# Antibody Fv mutations at the interface with a DUF4232 protein

The target is a DUF4232 domain-containing protein from Streptomycetaceae.

Target sequence: MTSNLAISAEHGISGEGMELVHLKNTGSSSCTMHGFAGVDLKNGSDSVSVPRHSGGDVPTVKLAPGEGTDFVLYYPFNNSGGSGYTFTTMVITPPNETHSKTVSASINVPVQNPDDQGSDSGKLYLLAVGGGE

Starting Fv, numbered sequentially along each chain: VH: EVQLQESGPSLVKPSQTLSLTCSVTGDSVTRGLWSWIRKFPGNKLEYMGYIHQDGETKYHPSLKSRISITRDTSKNQYYLQLNSVTTEDTATYYCASGGQGVWGAGTTVTVSS VL: DIVLTQSPATLSVTPGDSVSLSCRASQSVGKFLHWYQQKSHESPRLLIKYASTLLSGIPSRFSGSGSGTDFTLSINSVETEDFGMYFCQQVRTFPATFGGGTKLEIK

Structure prediction before any mutation:
């Protein structure tokens, strides 16, 4: 249940464009998760859905009350020399849920020439919940 | 290509503030993540904290009351300030880019009367 | 904080030997583990990122493996320039903690 999850994000410390998204069970019952969260990156009316990385681990994660798990979102750092484009929020839908939570973000990516669409697509993606194990 | 260089005093007295500068060339401090790391006598490494491209800072919990990491984007530099130092803060201090694997040469700071 | 335990503390070898250095985490860090080399009077050098990805310019005799809590740095046929300290670092959970290091020294 999305309403029983505390969702937060923090910057990765590896220097690659990376956000760690934490999900903590704040409910009174155990819950389970399997698969991928949905993530939309937004700034005002601009929105991008983050692709899912196929081929990695997709575990089933059981969370007792107070326990947490996470997933990783990768994005290309803006190395273009320009100001890039900054997404200011993430809208996160846990696996198998229809309700989402919005968290603040600061995700700066390169501004791509329209003809270059998809050239960096392999660098914006997320892993399954618990899949970095 | 990307190069980092620490500068600052080599000797600081107890209770004073340690201030170090990291000068960055070949990349901009407005992008990515920029760290301070120290190595104690005896080869123990401690990740002190970072400043992120959005200006967010995060600090090791044991240092949170004493540490500040800031930047000057016009000089392409970022800074470490560590208040109220003791002899236990004697270490070699490194600045480092996150993820790119680039470290400065390090600067040894001795805290002594 | 996640504790990384490196073993052995010291490893004495003859050039040409193949060796393995261990790093164990107190809880899972997935693949978010880096390996560094530090020679005397030098800054740390990143060898391997994300458990197994060798950085450009690092000799192919270095390799890394593992995930979760158990990680290994392997050096196939040690050369004289390889002697020094080796550190692991987890980058999954802030603060990014380091292991205590393994000293690789000439026998």

Nothing here is measured in a lab: structures and outcomes alike are computed predictions.

## Heavy-chain CDR loops

Trial 1 tests heavy-chain Gln100Phe in CDR-H3, and the predicted consequence is weakened binding. Gln100 has no stable target contact, and the variant cannot be placed reliably on the target, so the contacts do not explain the loss. The starting Fv remains the parent sequence.

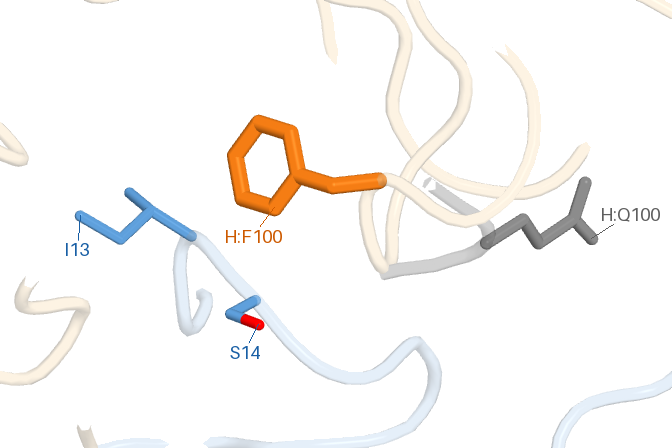
Heavy-chain Gln100Phe near target Ile13 and Ser14, with the old side chain gray, the new one orange and target residues blue. Here and below, any dashes link polar atoms that lie close in one sampled model; the description keeps to bonds found in a majority of the models.

Trial 2 combines heavy-chain Gly32Phe with light-chain Ser28Glu and Gly30Ser, and one would expect this variant to bind more weakly than the parent sequence. The original residues only graze the target: Gly32 at Phe77, and the light-chain pair around Glu133. No dependable binding geometry emerges, and no single mutation can be blamed.

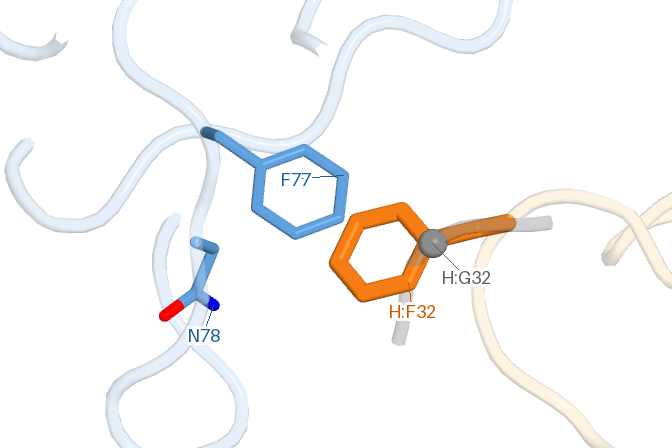
Heavy-chain Gly32Phe beside target Phe77 and Asn78.

In trial 3, heavy-chain Gln53Leu in CDR-H2 makes the Fv far inferior to the parent sequence in predicted binding. Gln53 rests against target Phe77, whereas the variant's placement is uncertain. Leucine could suit an aromatic neighbor, so the loss suggests that this site also needs a polar group.

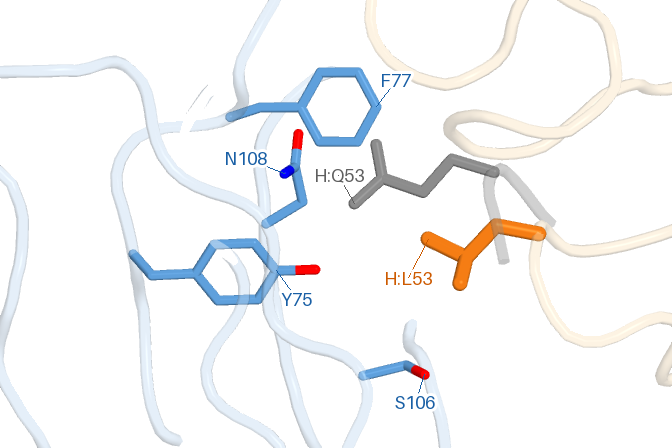
Heavy-chain Gln53Leu among target Tyr75, Phe77, Ser106 and Asn108.

## CDR-L1 and CDR-H1

Trial 4 evaluates light-chain Phe32Asn, and the computed effect on binding is favorable. Phe32 lies against target strand residues Met18, Val72 and Tyr74; Asn32 instead hydrogen-bonds to Tyr74. A small amide may suit the tyrosine hydroxyl better than a bulky ring does. Elsewhere, heavy-chain Gln53 gains hydrogen bonds to target Ser106. This variant becomes the parent sequence.

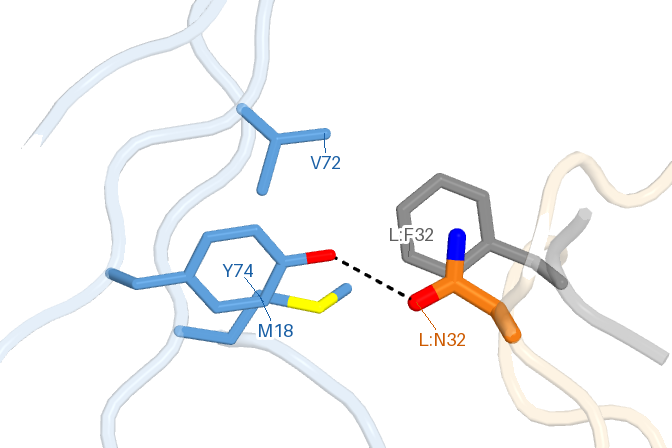
Light-chain Phe32Asn facing target Met18, Val72 and Tyr74.

In trial 5, heavy-chain Arg31Asn and Gly32Asn with light-chain Lys31Arg shift predicted binding favorably. Heavy-chain Arg31 gives up a hydrogen bond to the target Gly82 backbone, light-chain Lys31 gives up packing against target Glu133, and all three replacements make only glancing contacts. The benefit may be indirect: heavy-chain His52 and Gln53 settle against target Phe77, and Gln53 bonds to the target Asn78 backbone, although their bonds to target His11 and Ser106 are lost. All three mutations carry forward.

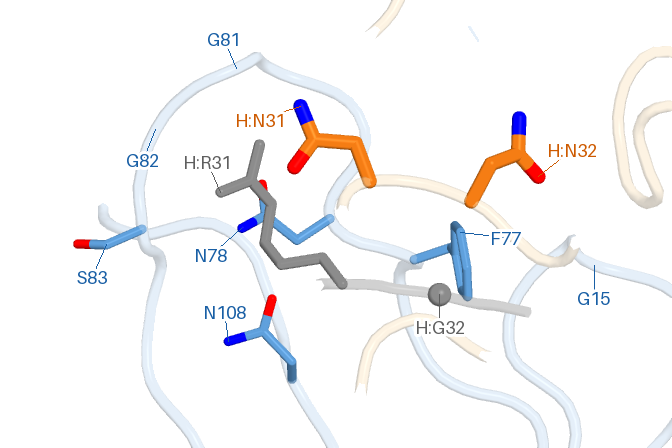
Heavy-chain Arg31Asn and Gly32Asn near target Gly15, Phe77, Asn78 and Gly82.

## CDR-L3 and the heavy-chain loops

Trial 6 introduces heavy-chain Asn31Phe and Gly99Gln with light-chain Arg92Ile, and the prediction reads as a large loss in affinity. In the parent sequence, Asn31 skims the target loop around Asn78, Gly99 shares a backbone hydrogen bond with target Ser14, and Arg92 forms a salt bridge with target Asp70. The variant has no reliable placement, leaving the cause unresolved.

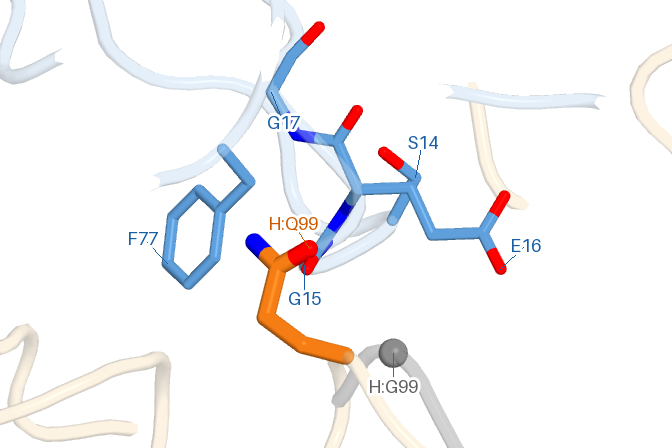
Heavy-chain Gly99Gln, overlaid on the parent sequence's pose, near target Ser14, Gly15 and Glu16.

Trial 7 tests light-chain Arg92Lys alone, and the predicted consequence is greatly weakened binding. Arg92 pairs with target Asp70 and lies along Val72, while Lys92 loses the salt bridge and only brushes target Met18, Val72 and Gly131. Positive charge alone appears insufficient; arginine's reach and broad guanidinium group probably matter. Arg92 stays.

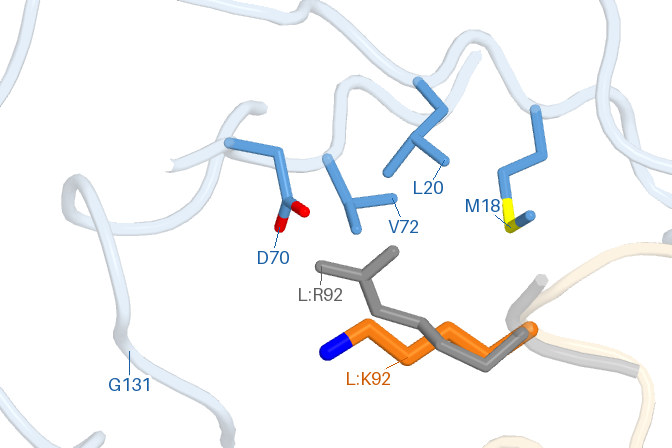
Light-chain Arg92Lys beside target Met18, Asp70 and Val72.

With heavy-chain Gln53Tyr, in trial 8, one would expect binding about as tight as that of the parent sequence. Tyr53 keeps the contact with target Phe77 and exchanges the Asn78 bond for hydrogen bonds to target Tyr75 and the backbones of Ser106 and Asn108. Losses elsewhere may offset these gains, since heavy-chain Glu56 and Gly99 no longer bond to target His11 and Ser14, respectively. The parent sequence keeps Gln53.

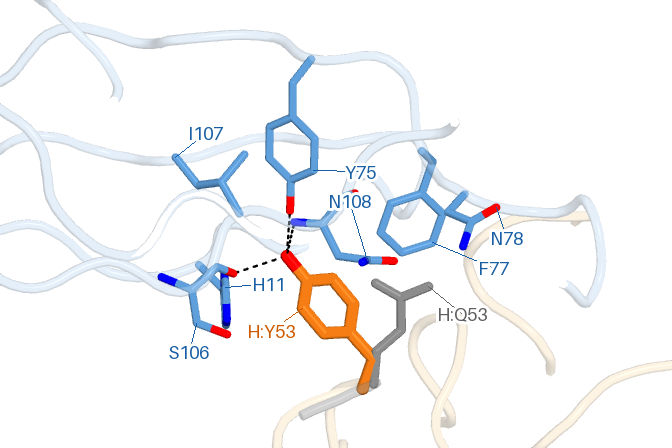
Heavy-chain Gln53Tyr among target Tyr75, Phe77, Ser106 and Asn108.

## Loops around target Ser14 to Leu20 and Asn79

In trial 9, heavy-chain Asn31Arg with light-chain Gly30Ser and Asn32Phe makes the Fv inferior in predicted binding. Heavy-chain Arg31 engages target Asn79 and Gly81 more closely than asparagine does, while Ser30, like glycine, finds no lasting partner. Phe32 replaces the hydrogen bond to target Tyr74 with nonpolar contacts to Leu20 and Val72. A cost from that exchange would agree with trial 4, but it is not isolated here.

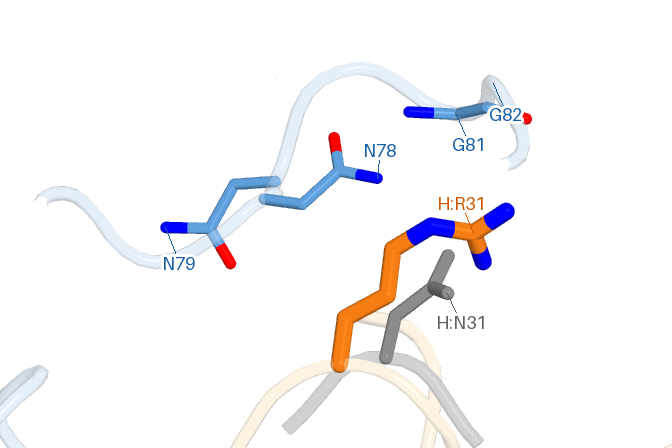
Heavy-chain Asn31Arg beside target Asn78, Asn79, Gly81 and Gly82.

Trial 10 evaluates heavy-chain Asn32Arg with light-chain Arg31His and Tyr50Leu, and the computed effect is strongly unfavorable. The first two positions touch the target lightly both before and after. In CDR-L2, Tyr50 hydrogen-bonds to target Ser14 and leans on Glu16, whereas Leu50 scarcely reaches Ser14. Losing the hydroxyl and ring is a plausible cause, though the other mutations may contribute.

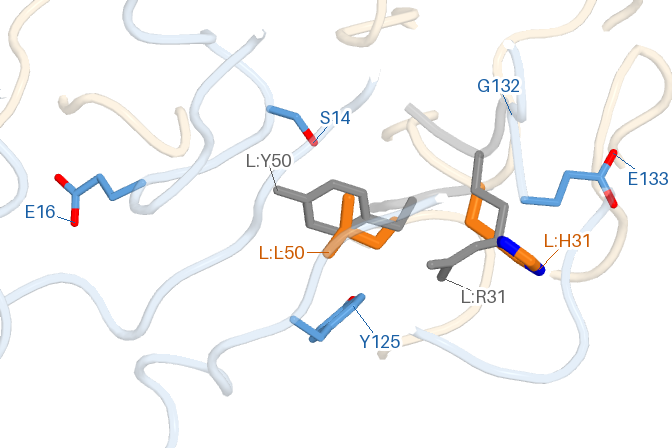
Light-chain Arg31His and Tyr50Leu with target Ser14, Glu16 and Glu133.

In trial 11, heavy-chain Gly99Ala leaves predicted binding about where it is. The backbone hydrogen bond to target Ser14 gives way to faint contacts with target Ser14, Gly15, Glu16 and Asn79. A methyl group seems tolerable here, and that bond dispensable. The parent sequence retains glycine.

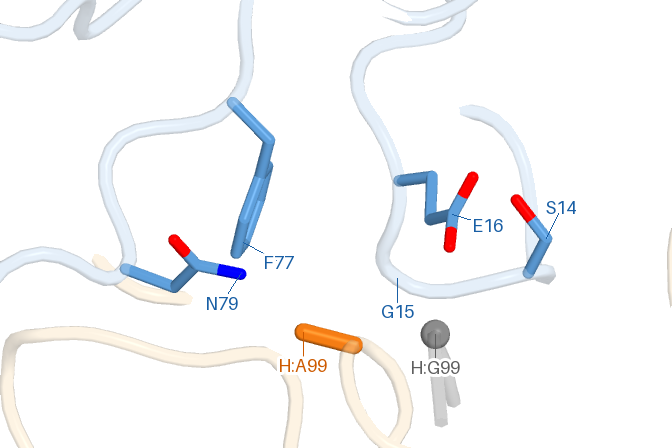
Heavy-chain Gly99Ala near target Ser14, Gly15, Glu16 and Asn79.

## CDR-H2 around target His11 and Phe77

Trial 12 combines heavy-chain Asp54Arg with light-chain Gly30Leu and Asn32Trp, and the prediction points to a large loss in affinity. Asp54 hydrogen-bonds to target His11 and Ser106; the longer, oppositely charged arginine merely rests on Asn108. Trp32 covers target Met18, Leu20 and Val72 but loses the Tyr74 bond, and Leu30 adds little contact. The Fv also shifts, breaking the salt bridge between light-chain Lys49 and target Glu16. Any of these lost polar interactions could contribute.

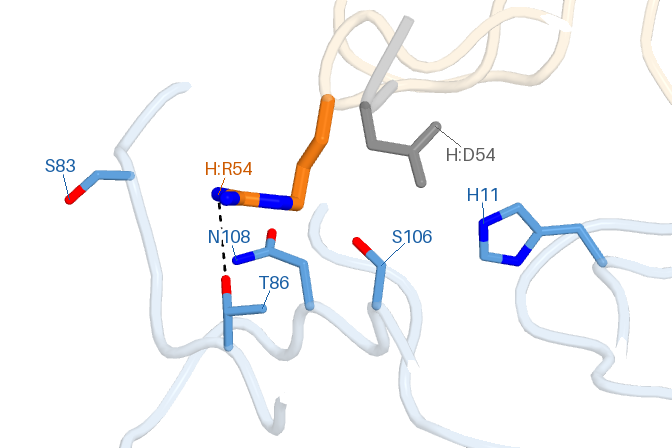
Heavy-chain Asp54Arg near target His11, Ser106 and Asn108.

Trial 13 tests heavy-chain His52Leu, and the predicted consequence is much weaker binding. His52 sits against target His11 and Phe77, and the variant finds no well-defined position on the target. With these neighboring residues, the flat imidazole may fit the two target rings better than a branched side chain does.

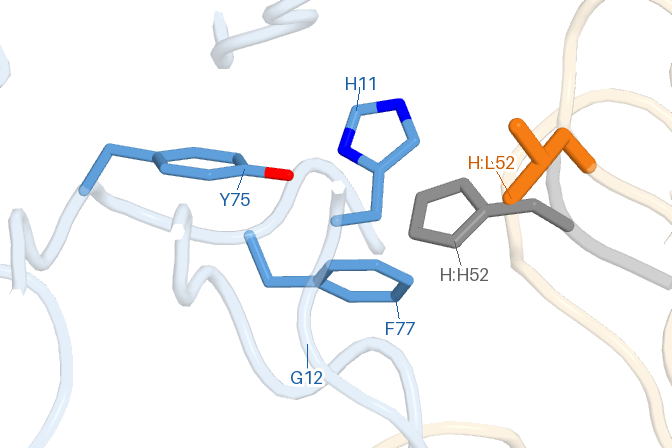
Heavy-chain His52Leu beside target His11, Tyr75 and Phe77.

Trial 14 joins heavy-chain Gln53Val and Gly99Asn with light-chain Gly30Ser, and one would expect far weaker binding. Gln53 contacts target Phe77 and Asn78, Gly99 bonds to target Ser14, and Gly30 has no regular partner. The new contacts cannot be assigned with confidence. Valine, like leucine in trial 3, lacks a polar group, but its share of the loss is unknown.

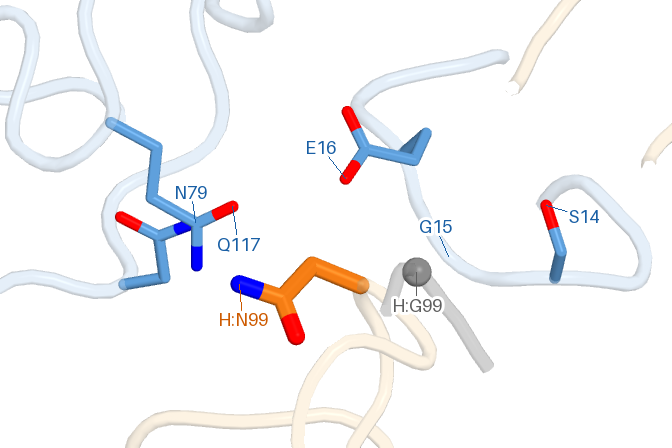
Heavy-chain Gly99Asn near target Ser14, Gly15, Glu16 and Asn79.

In trial 15, heavy-chain His52Leu and Gln53Tyr with light-chain Phe94Ser make the Fv superior to the parent sequence in predicted binding. Leu52 keeps histidine's contacts with target His11 and Phe77. Tyr53 spans target Phe77, Ser106 and Asn108, bonding to the backbones of the latter two, and Ser94 still meets target Ile13 with less bulk. The Fv shifts, drawing CDR-H1 against target Asn79, Gly81 and Gly82 while heavy-chain Leu33 leaves target Ile13.

Alone, Leu52 is strongly unfavorable and Tyr53 neutral, and Ser94 is untested, so the gain may depend on their combination in the shifted pose. All three carry forward.

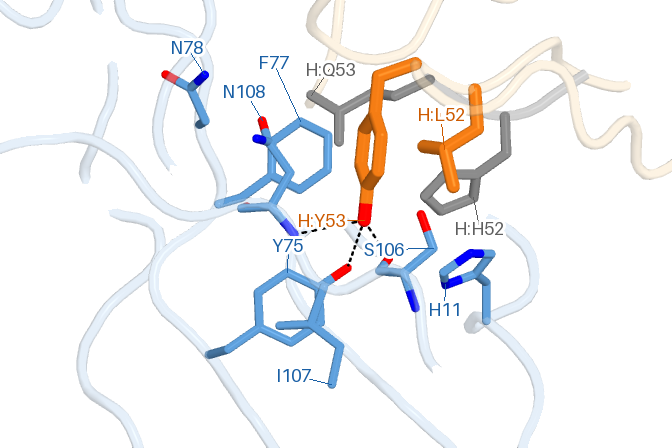
Heavy-chain Gln53Tyr and His52Leu with target His11, Phe77, Ser106 and Asn108.

## CDR-H3 and CDR-H1 near target Ser14 and Gly15

Trial 16 evaluates heavy-chain Gln100Phe in the new parent sequence, and the computed effect is strongly unfavorable. Gln100 hardly reaches target Ser14, whereas Phe100 presses against it, and the backbone of heavy-chain Gly99 loses a hydrogen bond to target Glu16. The ring may disturb the fit of CDR-H3, which would also agree with trial 1.

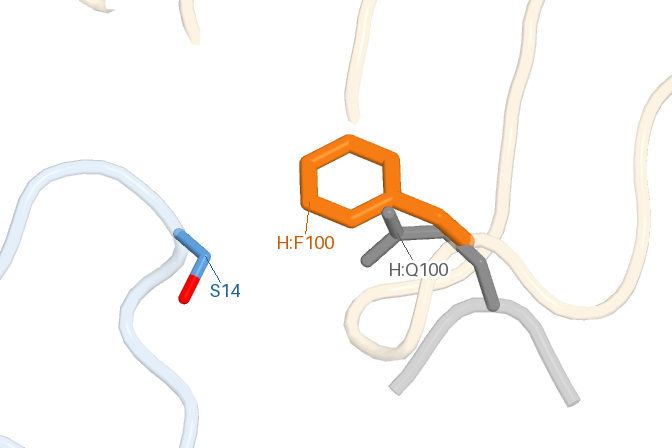
Heavy-chain Gln100Phe beside target Ser14.

In trial 17, heavy-chain Leu33Ala produces a large favorable shift in predicted binding. Leu33 contacts target Phe77; Ala33 keeps that contact and adds Gly15. New hydrogen bonds link heavy-chain Tyr47 and Gly99 to the backbones of target Ser14 and Gly15, and light-chain His34 to target Glu16, while two other bonds to Glu16 are lost. The smaller side chain probably lets this target loop seat more closely between the chains. The mutation is kept.

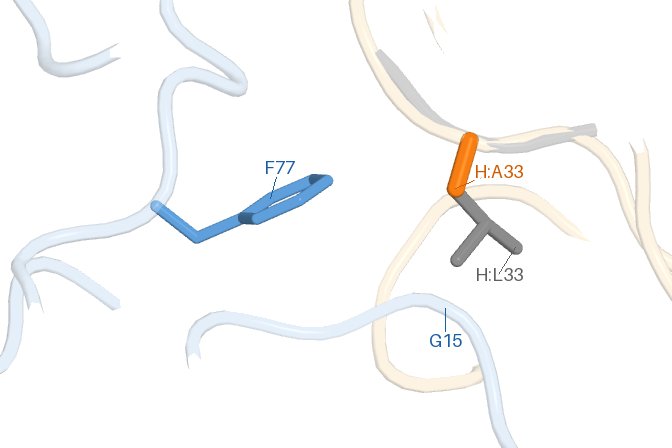
Heavy-chain Leu33Ala beside target Gly15 and Phe77.

## The interface as a whole

The trial 17 variant is the best design overall, with a confidently modelled interface and far better predicted binding than the starting Fv. It carries heavy-chain Arg31Asn, Gly32Asn, Leu33Ala, His52Leu and Gln53Tyr, and light-chain Lys31Arg, Phe32Asn and Phe94Ser.

Final Fv: VH: EVQLQESGPSLVKPSQTLSLTCSVTGDSVTNNAWSWIRKFPGNKLEYMGYILYDGETKYHPSLKSRISITRDTSKNQYYLQLNSVTTEDTATYYCASGGQGVWGAGTTVTVSS VL: DIVLTQSPATLSVTPGDSVSLSCRASQSVGRNLHWYQQKSHESPRLLIKYASTLLSGIPSRFSGSGSGTDFTLSINSVETEDFGMYFCQQVRTSPATFGGGTKLEIK

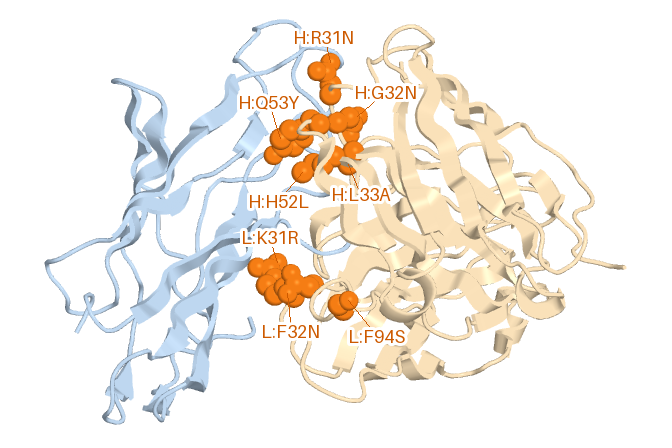
The whole final complex, with the target pale blue, the Fv pale orange and side chains that differ from the start as orange spheres.

The predictions most clearly favor a small residue at heavy-chain 33 beside target Gly15, a compact amide at light-chain 32 bonding to target Tyr74, and arginine at light-chain 92 pairing with target Asp70. Heavy-chain 53 is best served by a side chain that can both contact target Phe77 and hydrogen-bond, such as glutamine or tyrosine. Heavy-chain Leu52 is favored only when accompanied by heavy-chain Tyr53 and light-chain Ser94. Combined trials give weaker support for asparagines at heavy-chain 31 and 32, heavy-chain Asp54 at target His11 and Ser106, and light-chain Tyr50 at target Glu16.

The predictions disfavor phenylalanine at heavy-chain 100, aromatic bulk at light-chain 32, aliphatic residues at heavy-chain 53, and even the conservative lysine at light-chain 92. Heavy-chain 99 tolerates glycine or alanine, while larger residues appear only in unfavorable combinations. Overall, this target appears to want room for its Ile13 to Glu16 loop, with well-placed polar partners around it.